Reshaping a nanobody against a Rhizobium DUF982 protein

The surface this nanobody covers lies mostly along the last strand of its target, a DUF982 domain-containing protein from an unclassified Rhizobium. A helix and another stretch of sheet flank the strand, offering a mix of aromatic, greasy and charged side chains. All structures and binding outcomes here are computed predictions, and none comes from an assay.

The target sequence is: MDPKRWSRPIYFQASRYGEFRTVTNTSEAATALNTAWPIDRGRSLKTAKRTCQQVLSGKRPPSEARNAFIAAAVEANVYVKER

The starting nanobody is: QVQLQESGGGLVQAGGSLTLSCAVSGLDIRFALIGWFRQAPGKEREFVAAIDGNDGDTYYTDSVKGRFTISRDNAKNTVFLQMNSLKPEDTAVYYCAAQKLVLEDRIRKAEAYKYWGQGTQVTVSS

Backbone model:
């Protein structure tokens, strides 16, 4: 399966207690958004989930999933770093 | 409530040195990018330097590279700006600022920083 890779990965704070994850592709982003996301609802979260599905099905470029993931992380008010 | 408090400003002769401090409360700098901006009279606020409190990565504007060093003490929740070889052009009000986004298109943008200190004056005489 093509995970729809990103040219630059995202490192983000996955929990308040310092757990960090690196996301390098759309498949990993979808997994993070659908499991153990820091908040359980939000408009940016909903948009990011939908965008990742559309990218994984080949309907949208991977960069749109990356941007939507960043917006979801901002909505969740967590540290985000491009690597 | 997030507060940033600058200290260490003052008057110094050209070629001299000065250390600014930014004490942060209400926000853990281990999960933030802490930056310094400066504003001279009649000019726009400009980026000086930033440090990622998480991993210690640093960013500088070109005009201060080699002269200024940003550092942090995570235990004290404090960021420092060591300014050496000061020039009259460095005269400005220096502001400490914080954000949670360490993104290439936002690190140097004042608009991306959510929290700001009140500023401290640095004056470099010739």
């Amino acid at each position: 399966m093509d995970p729809k890779r990103w040219s630059r990965p995202i490192y983000f704070q996955a929990s308040r207690y310092g757990e960090f994850r690196t996301v390098t592709n759309t498949s990993e982003a979808a997994t993070a958004l659908n499991t153990a996301w820091p908040i359980d609802r939000g408009r940016s979260l909903k948009t990011a989930k939908r965008t990742c599905q559309q990218v994984l099905s080949g309907k949208r470029p991977p960069s749109e999933a990356r941007n939507a993931f960043i917006a979801a992380a901002v909505e969740a008010n967590v540290y985000v770093k491009e690597r | 409530q997030v507060q940033l408090q600058e200290s260490g400003g003052g008057l110094v002769q050209a070629g001299g040195s000065l250390t600014l401090s930014c004490a942060v409360s209400g926000l853990d700098i281990r999960f933030a990018l802490i930056g310094w901006f400066r504003q001279a009279p009649g000019k726009e606020r400009e980026f000086v330097a930033a440090i990622d409190g998480n991993d210690g990565d640093t960013y500088y504007t070109d005009s201060v590279k080699g002269r200024f060093t940003i550092s942090r003490d995570n235990a004290k929740n404090t960021v420092f700006l060591q300014m050496n070889s000061l020039k009259p052009e460095d005269t400005a009000v220096y502001y400490c600022a914080a954000q949670k986004l360490v993104l290439e298109d936002r690190i140097r943008k004042a608009e991306a920083y959510k929290y700001w200190g009140q500023g401290t004056q640095v004056t470099v005489s010739s």

Residues are numbered sequentially along each chain, without an antibody scheme. The nanobody's CDR3 loop pairs backbone to backbone with target V80 and E82, CDR2 faces target Y79, K81 and R83, and CDR1 lies near target F20. Every swap is in the nanobody, and each variant is built on and compared with the reference, the best design so far.

What happens with D52N in CDR2 and V102W in CDR3? The variant is predicted to bind much more weakly. D52 normally hydrogen-bonds to target Y79 and forms a salt bridge with K81, while V102 nestles against both. Losing the charge or adding bulk could each disturb this, and the variant finds no reliable placement.

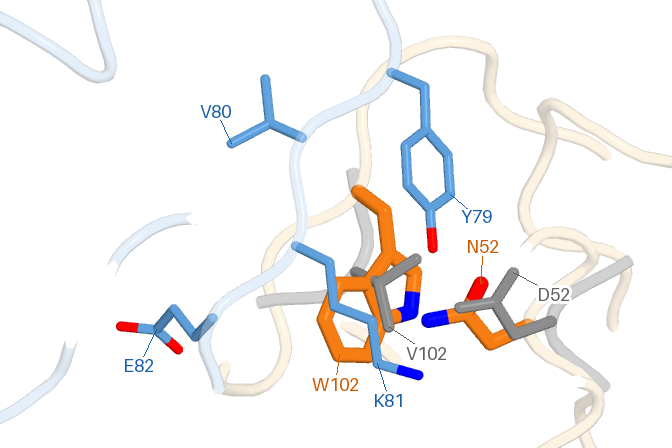
D52N and V102W, laid onto the reference pose by target Y79 to E82, with old side chains gray, new ones orange and target residues blue. Here and below, any dashes link polar atoms that lie close in one sampled model; the text follows the consensus of the predictions, so the two can differ.

How about D52K with K100P in CDR3? Predicted binding is far weaker, with no settled pose. Lysine at 52 would face the like-charged target K81. K100 hydrogen-bonds to the backbone of target N77 and V80, and proline, lacking a backbone NH, may fit that strand pairing poorly.

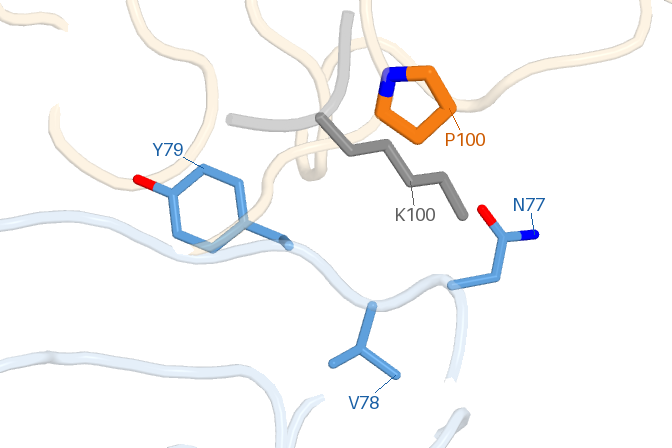
K100P overlaid on the reference pose beside target N77, V78 and Y79.

What do the CDR3 swaps L101Y, V102I and E104D do? Together they are predicted to weaken binding greatly. L101 rests against target V74 and V80, and the backbones of V102 and E104 bond to the target strand. The new geometry is uncertain, so no single swap can be blamed.

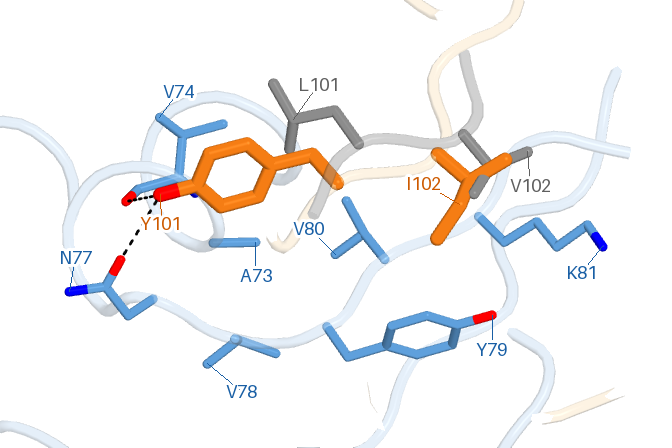
L101Y and V102I near target V74, Y79, V80 and K81.

And tyrosines, as D52Y and V102Y? This pair is expected to bind much more weakly. No dependable complex emerges, perhaps because large rings crowd target Y79 and K81 while the salt bridge from 52 disappears.

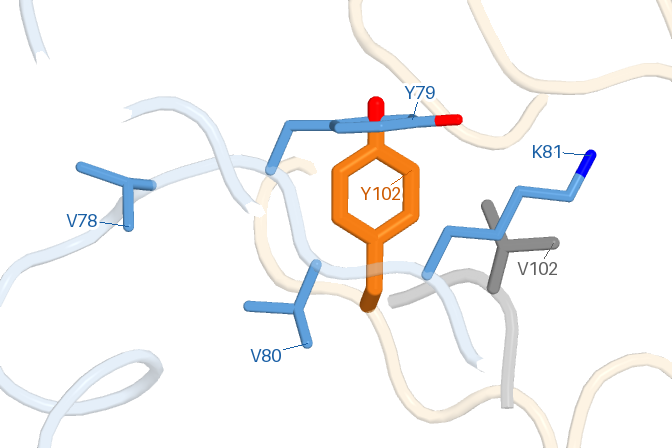
V102Y set onto the reference pose along target V78 to K81.

What follows from F31E in CDR1 with V102F and R106F in CDR3? Computed binding is far weaker, and the pose is unresolved. F31 lies against target Q13, G18 and F20, an uncharged patch that probably suits a ring better than an acid. V102 is enlarged too, while R106 has no lasting target contact to lose.

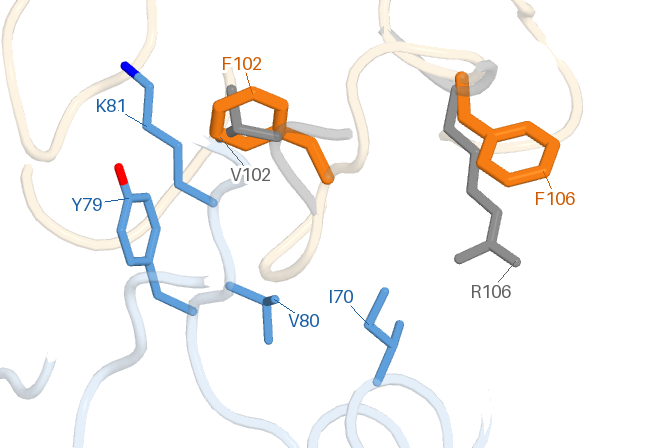
V102F and R106F placed on the reference pose with target I70, Y79, V80 and K81.

How do F31Y, Y59D and K100N, one in each CDR, fare? They are predicted to bind more weakly. Y31 keeps target Q13 but trades G18 and F20 for Y79, and D59 loses a faint contact with target K81. N100 still pairs with target V80, but its other hydrogen bond moves from N77 to the V78 backbone. Binder K114 gains a bond to the target V74 backbone, which apparently does not offset these shifts and D55's lost salt bridge to target R83.

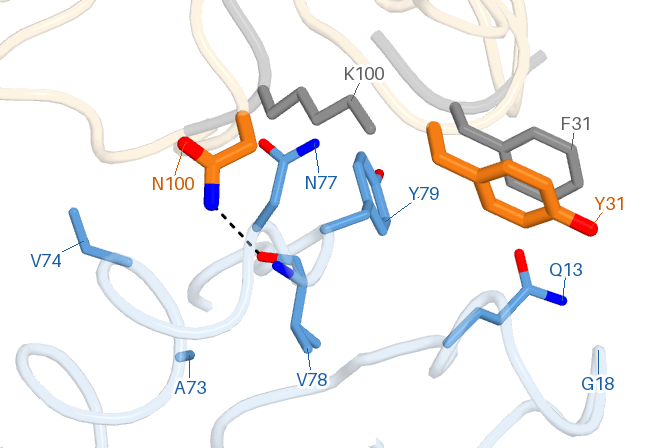
F31Y and K100N among target Q13, G18, N77, V78 and Y79.

What about D55N and D57S in CDR2, plus L101D? The prediction is much weaker binding, without a trustworthy pose. Both aspartates form salt bridges with target K81, and D55 also reaches R83. The swaps remove those charges and put an acid beside greasy target V74 and V80, either of which could be costly.

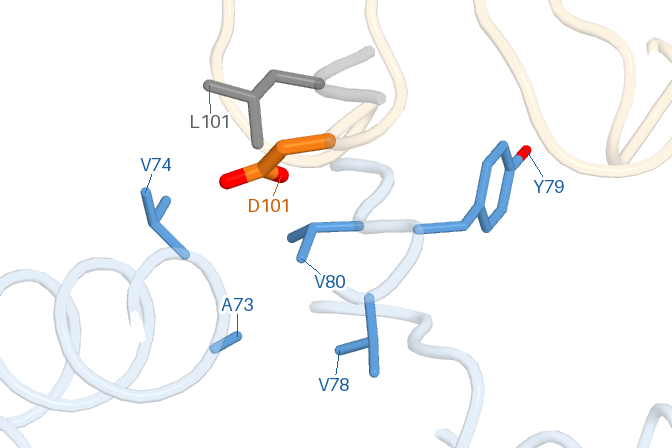
L101D superimposed on the reference pose near target V74 and V80.

What comes of N54S in CDR2 with R106D? The variant is predicted to bind far more weakly. S54 keeps target Y79 and adds F20, while position 106 stays out of steady contact. Binder D52 and K100 lose their packing against target Y79 and V78, respectively, but these modest changes do not readily explain so large a drop.

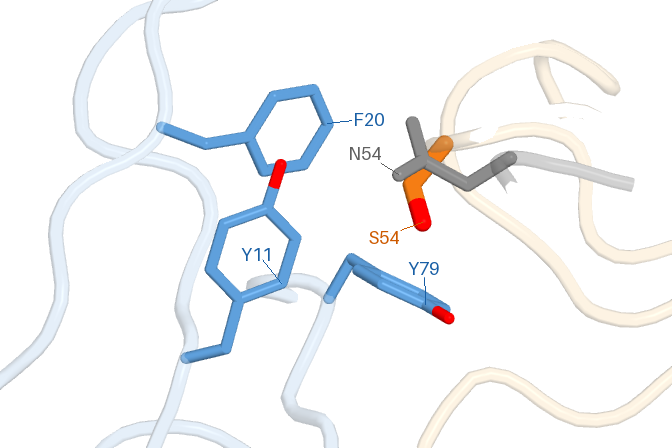
N54S beside target Y11, F20 and Y79.

How does the design take D52F, Y59F and the CDR3 swap L103G? Modelled binding is much weaker, and the placement is doubtful. Phenylalanine cannot make D52's polar bonds to target Y79 and K81, and Y59 only grazes K81 to begin with. Glycine removes the side chain lying against target E82 and may loosen the loop.

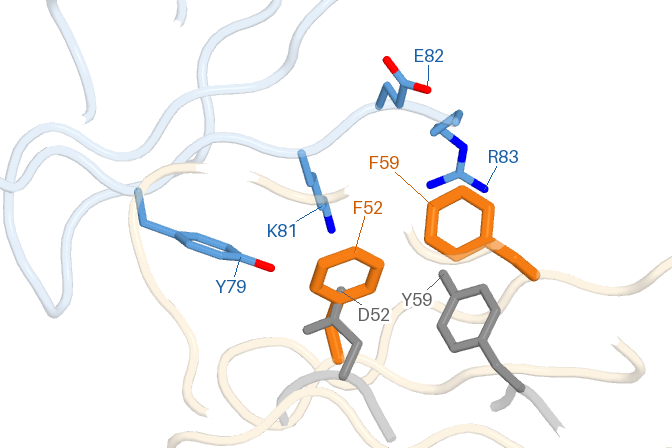
D52F and Y59F with target Y79, K81, E82 and R83.

What if F31Y comes with D55Q and E104W? This variant is expected to bind far more weakly and has no convincing pose. Y31 allowed a defined complex earlier, so suspicion falls on losing D55's salt bridges to target K81 and R83, or on tryptophan's bulk beside target E82.

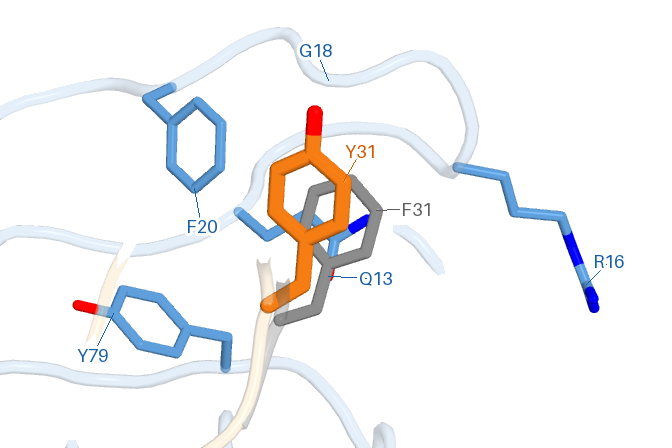
F31Y laid onto the reference pose near target Q13, G18 and F20.

What do L101S and E104K do in CDR3? The pair is predicted to bind more tightly and becomes the reference. E104 sat near the like-charged target E82, and lysine keeps the backbone bond there while plausibly relieving the repulsion, although it approaches target R8. S101 only brushes target V74 and V80. Binder L103 now reaches target I70 and Y115 hydrogen-bonds to target N77, while K100 loses its own bond to N77. Neither swap can be credited alone.

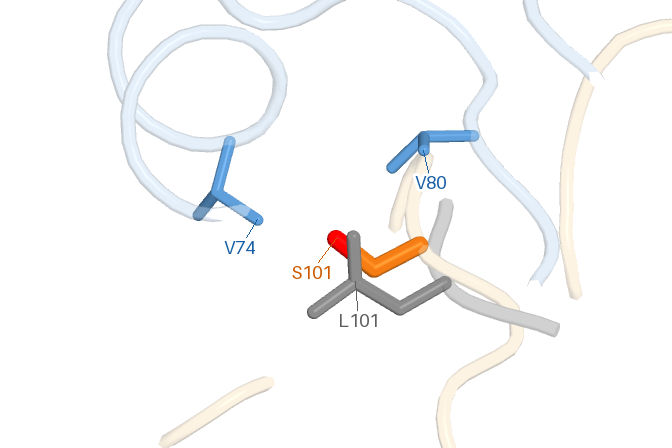
L101S next to target V74 and V80.

And Y59R with V102I? Binding is predicted to be much weaker, with no clear docking position. Arginine brings positive charge near target K81, and even isoleucine's extra carbon may be awkward against target Y79 and K81.

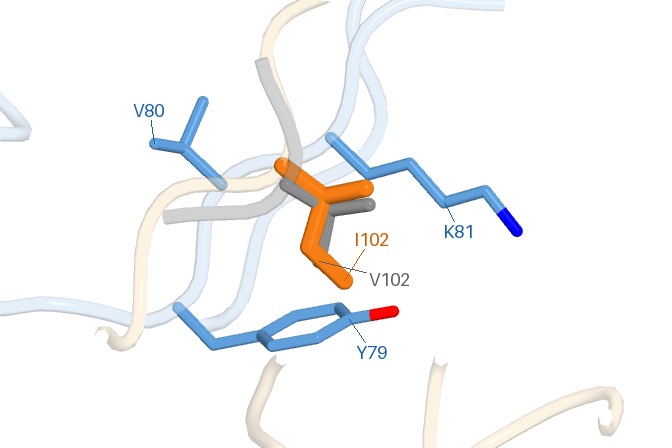
V102I beside target Y79, V80 and K81.

How about A32L in CDR1 with K104R and Y115Q in CDR3? This variant is predicted to bind more tightly and takes over as the reference. R104 keeps the backbone bond to target E82 and adds a salt bridge to it, despite nearby target R8. L32, like the alanine, only skims target Y79. Q115 gives up the bond to target N77, while binder K100 regains its bond there and loses contact with target Y79. The salt bridge is a likely contributor, though it is not tested alone.

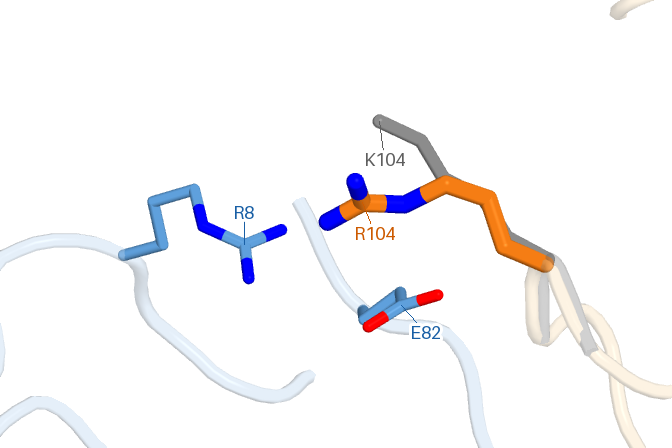
K104R with target R8 and E82.

What happens with R30S in CDR1 and L103G? Predicted binding weakens sharply. G103 loses target I70 and hardly meets E82. CDR1 also rearranges: S30 sheds light contacts with target Y17, G18 and F20, and binder F31 leaves its usual patch for target R16. New contacts from binder L27 to target N77 and binder D28 to target R16 apparently fail to compensate.

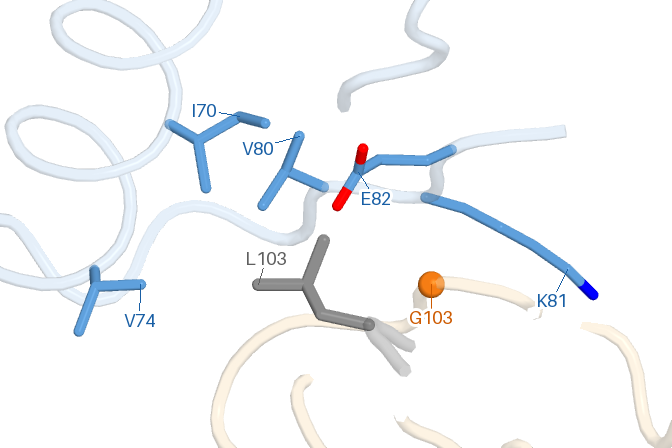
L103G near target I70, V74 and V80 to E82.

And R30K with Y59P in CDR2? The variant is computed to bind much more weakly. K30 loses slight contacts with target Y17 and G18, and P59 no longer grazes target K81. Such small losses explain little, although proline might distort the nanobody's own strand.

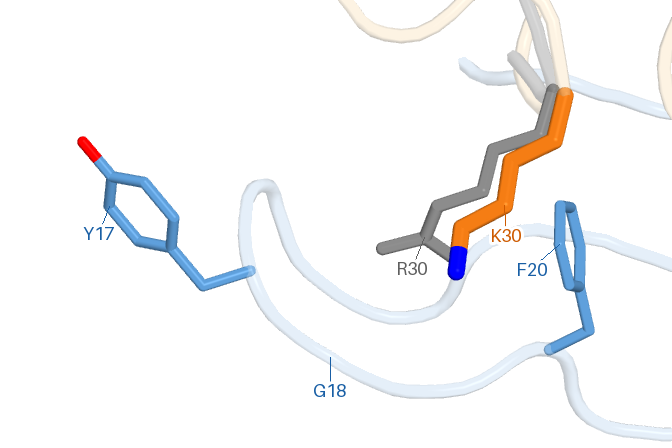
R30K near target Y17, G18 and F20.

What do S101I, V102F and A112S do to CDR3? They are predicted to weaken binding greatly, leaving the pose undetermined. A112 has no regular target contact, so the likelier trouble is added bulk at 101, facing target V74 and V80, or at 102, facing target Y79 and K81.

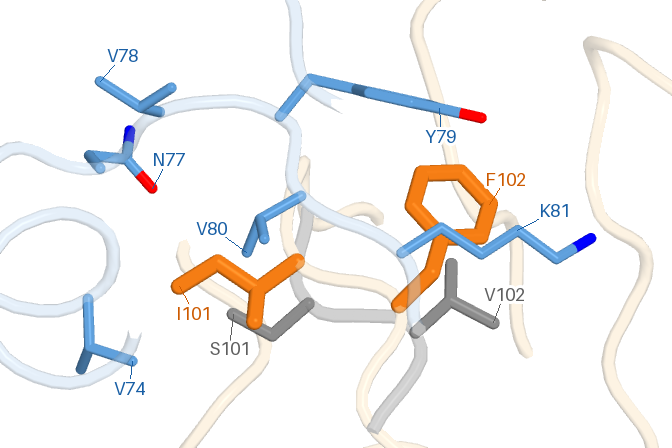
S101I and V102F among target V74, Y79, V80 and K81.

How do D55W and L103N fare? Much weaker binding is expected, with no credible pose. Tryptophan cannot replace D55's salt bridges to target K81 and R83, and polar asparagine is probably a poor stand-in for leucine against target I70.

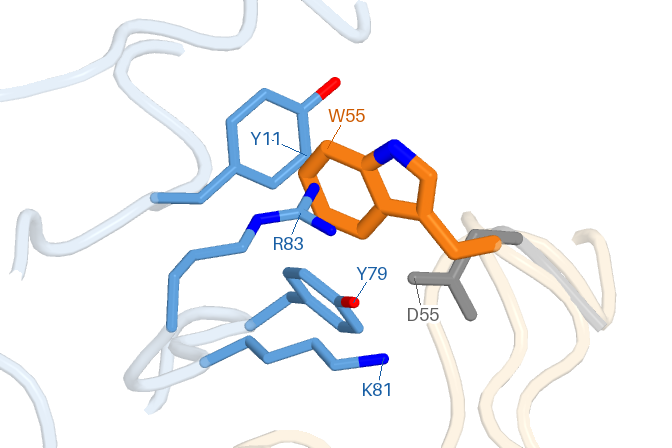
D55W overlaid on the reference pose by target Y11, Y79, K81 and R83.

What about D52E and N54Y in CDR2? This pair is predicted to bind more weakly. E52 keeps the hydrogen bond to target Y79 and the salt bridge to K81, but its packing moves from Y79 to K81. Y54 spreads across target Y11, F20, Y79 and K81, and the backbone at binder 53 and 54 bonds to Y79, while binder F31 loses target G18. The broader contact does not pay off, for reasons that are unclear.

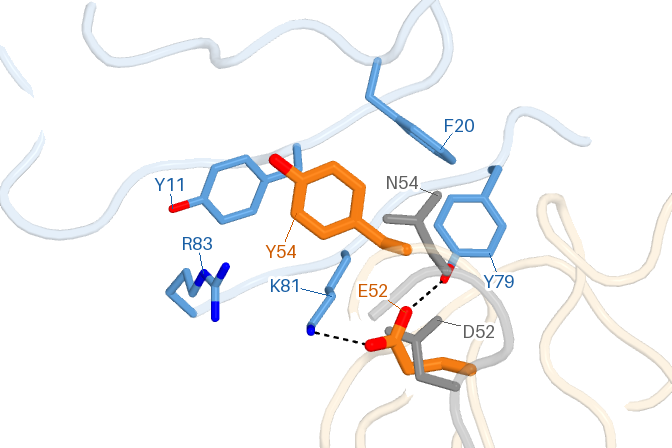
D52E and N54Y with target Y11, F20, Y79, K81 and R83.

What follows from D52L and R104M? The variant is predicted to bind far more weakly, and its position on the target is uncertain. Both swaps replace charge with grease, plausibly costing the salt bridges to target K81 and E82.

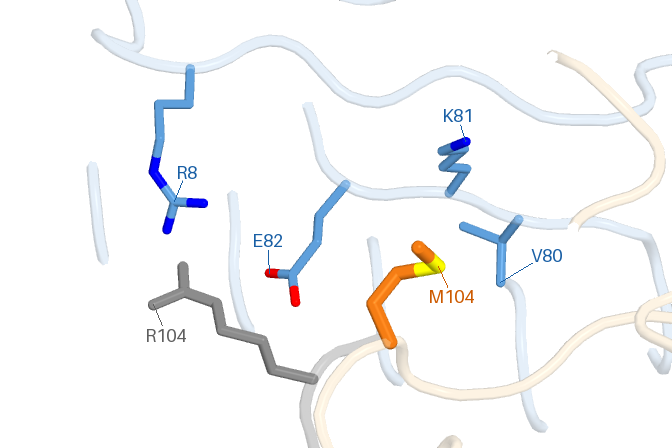
R104M laid onto the reference pose near target R8, V80, K81 and E82.

The best design overall carries A32L, L101S, E104R and Y115Q. It has a confidently modelled interface and is predicted to bind much more tightly than the start.

Its sequence is: QVQLQESGGGLVQAGGSLTLSCAVSGLDIRFLLIGWFRQAPGKEREFVAAIDGNDGDTYYTDSVKGRFTISRDNAKNTVFLQMNSLKPEDTAVYYCAAQKSVLRDRIRKAEAYKQWGQGTQVTVSS

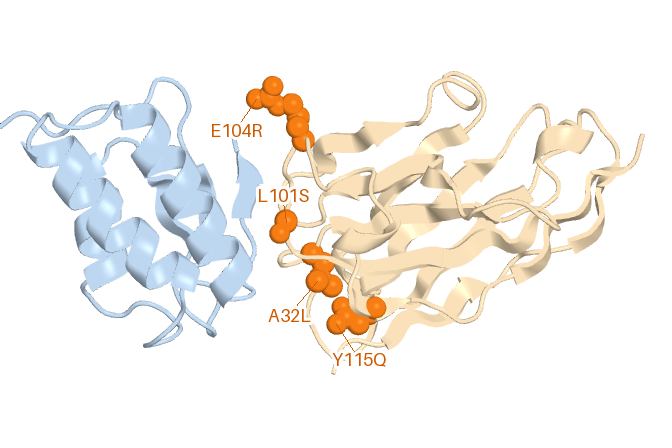
The final complex, with the target pale blue, the nanobody pale orange and side chains that differ from the start as orange spheres.

For this target, the predictions favor a CDR3 that pairs with the last strand through K100, a compact V102 and the backbone at 104. They favor leucine at 103 against target I70, and a positive side chain at 104 beside target E82, with arginine making the salt bridge. A small serine suffices at 101. In CDR2 they favor aspartates at 52, 55 and 57 facing target K81 and R83, with N54 against target Y79, and in CDR1 a phenylalanine at 31 over target Q13, G18 and F20.

Because the swaps come in groups, these preferences are inferences. The predictions argue against enlarging 102, removing the CDR2 acids, stripping the side chain from 103, putting proline at 59 or 100, and assuming that more contact means a better design.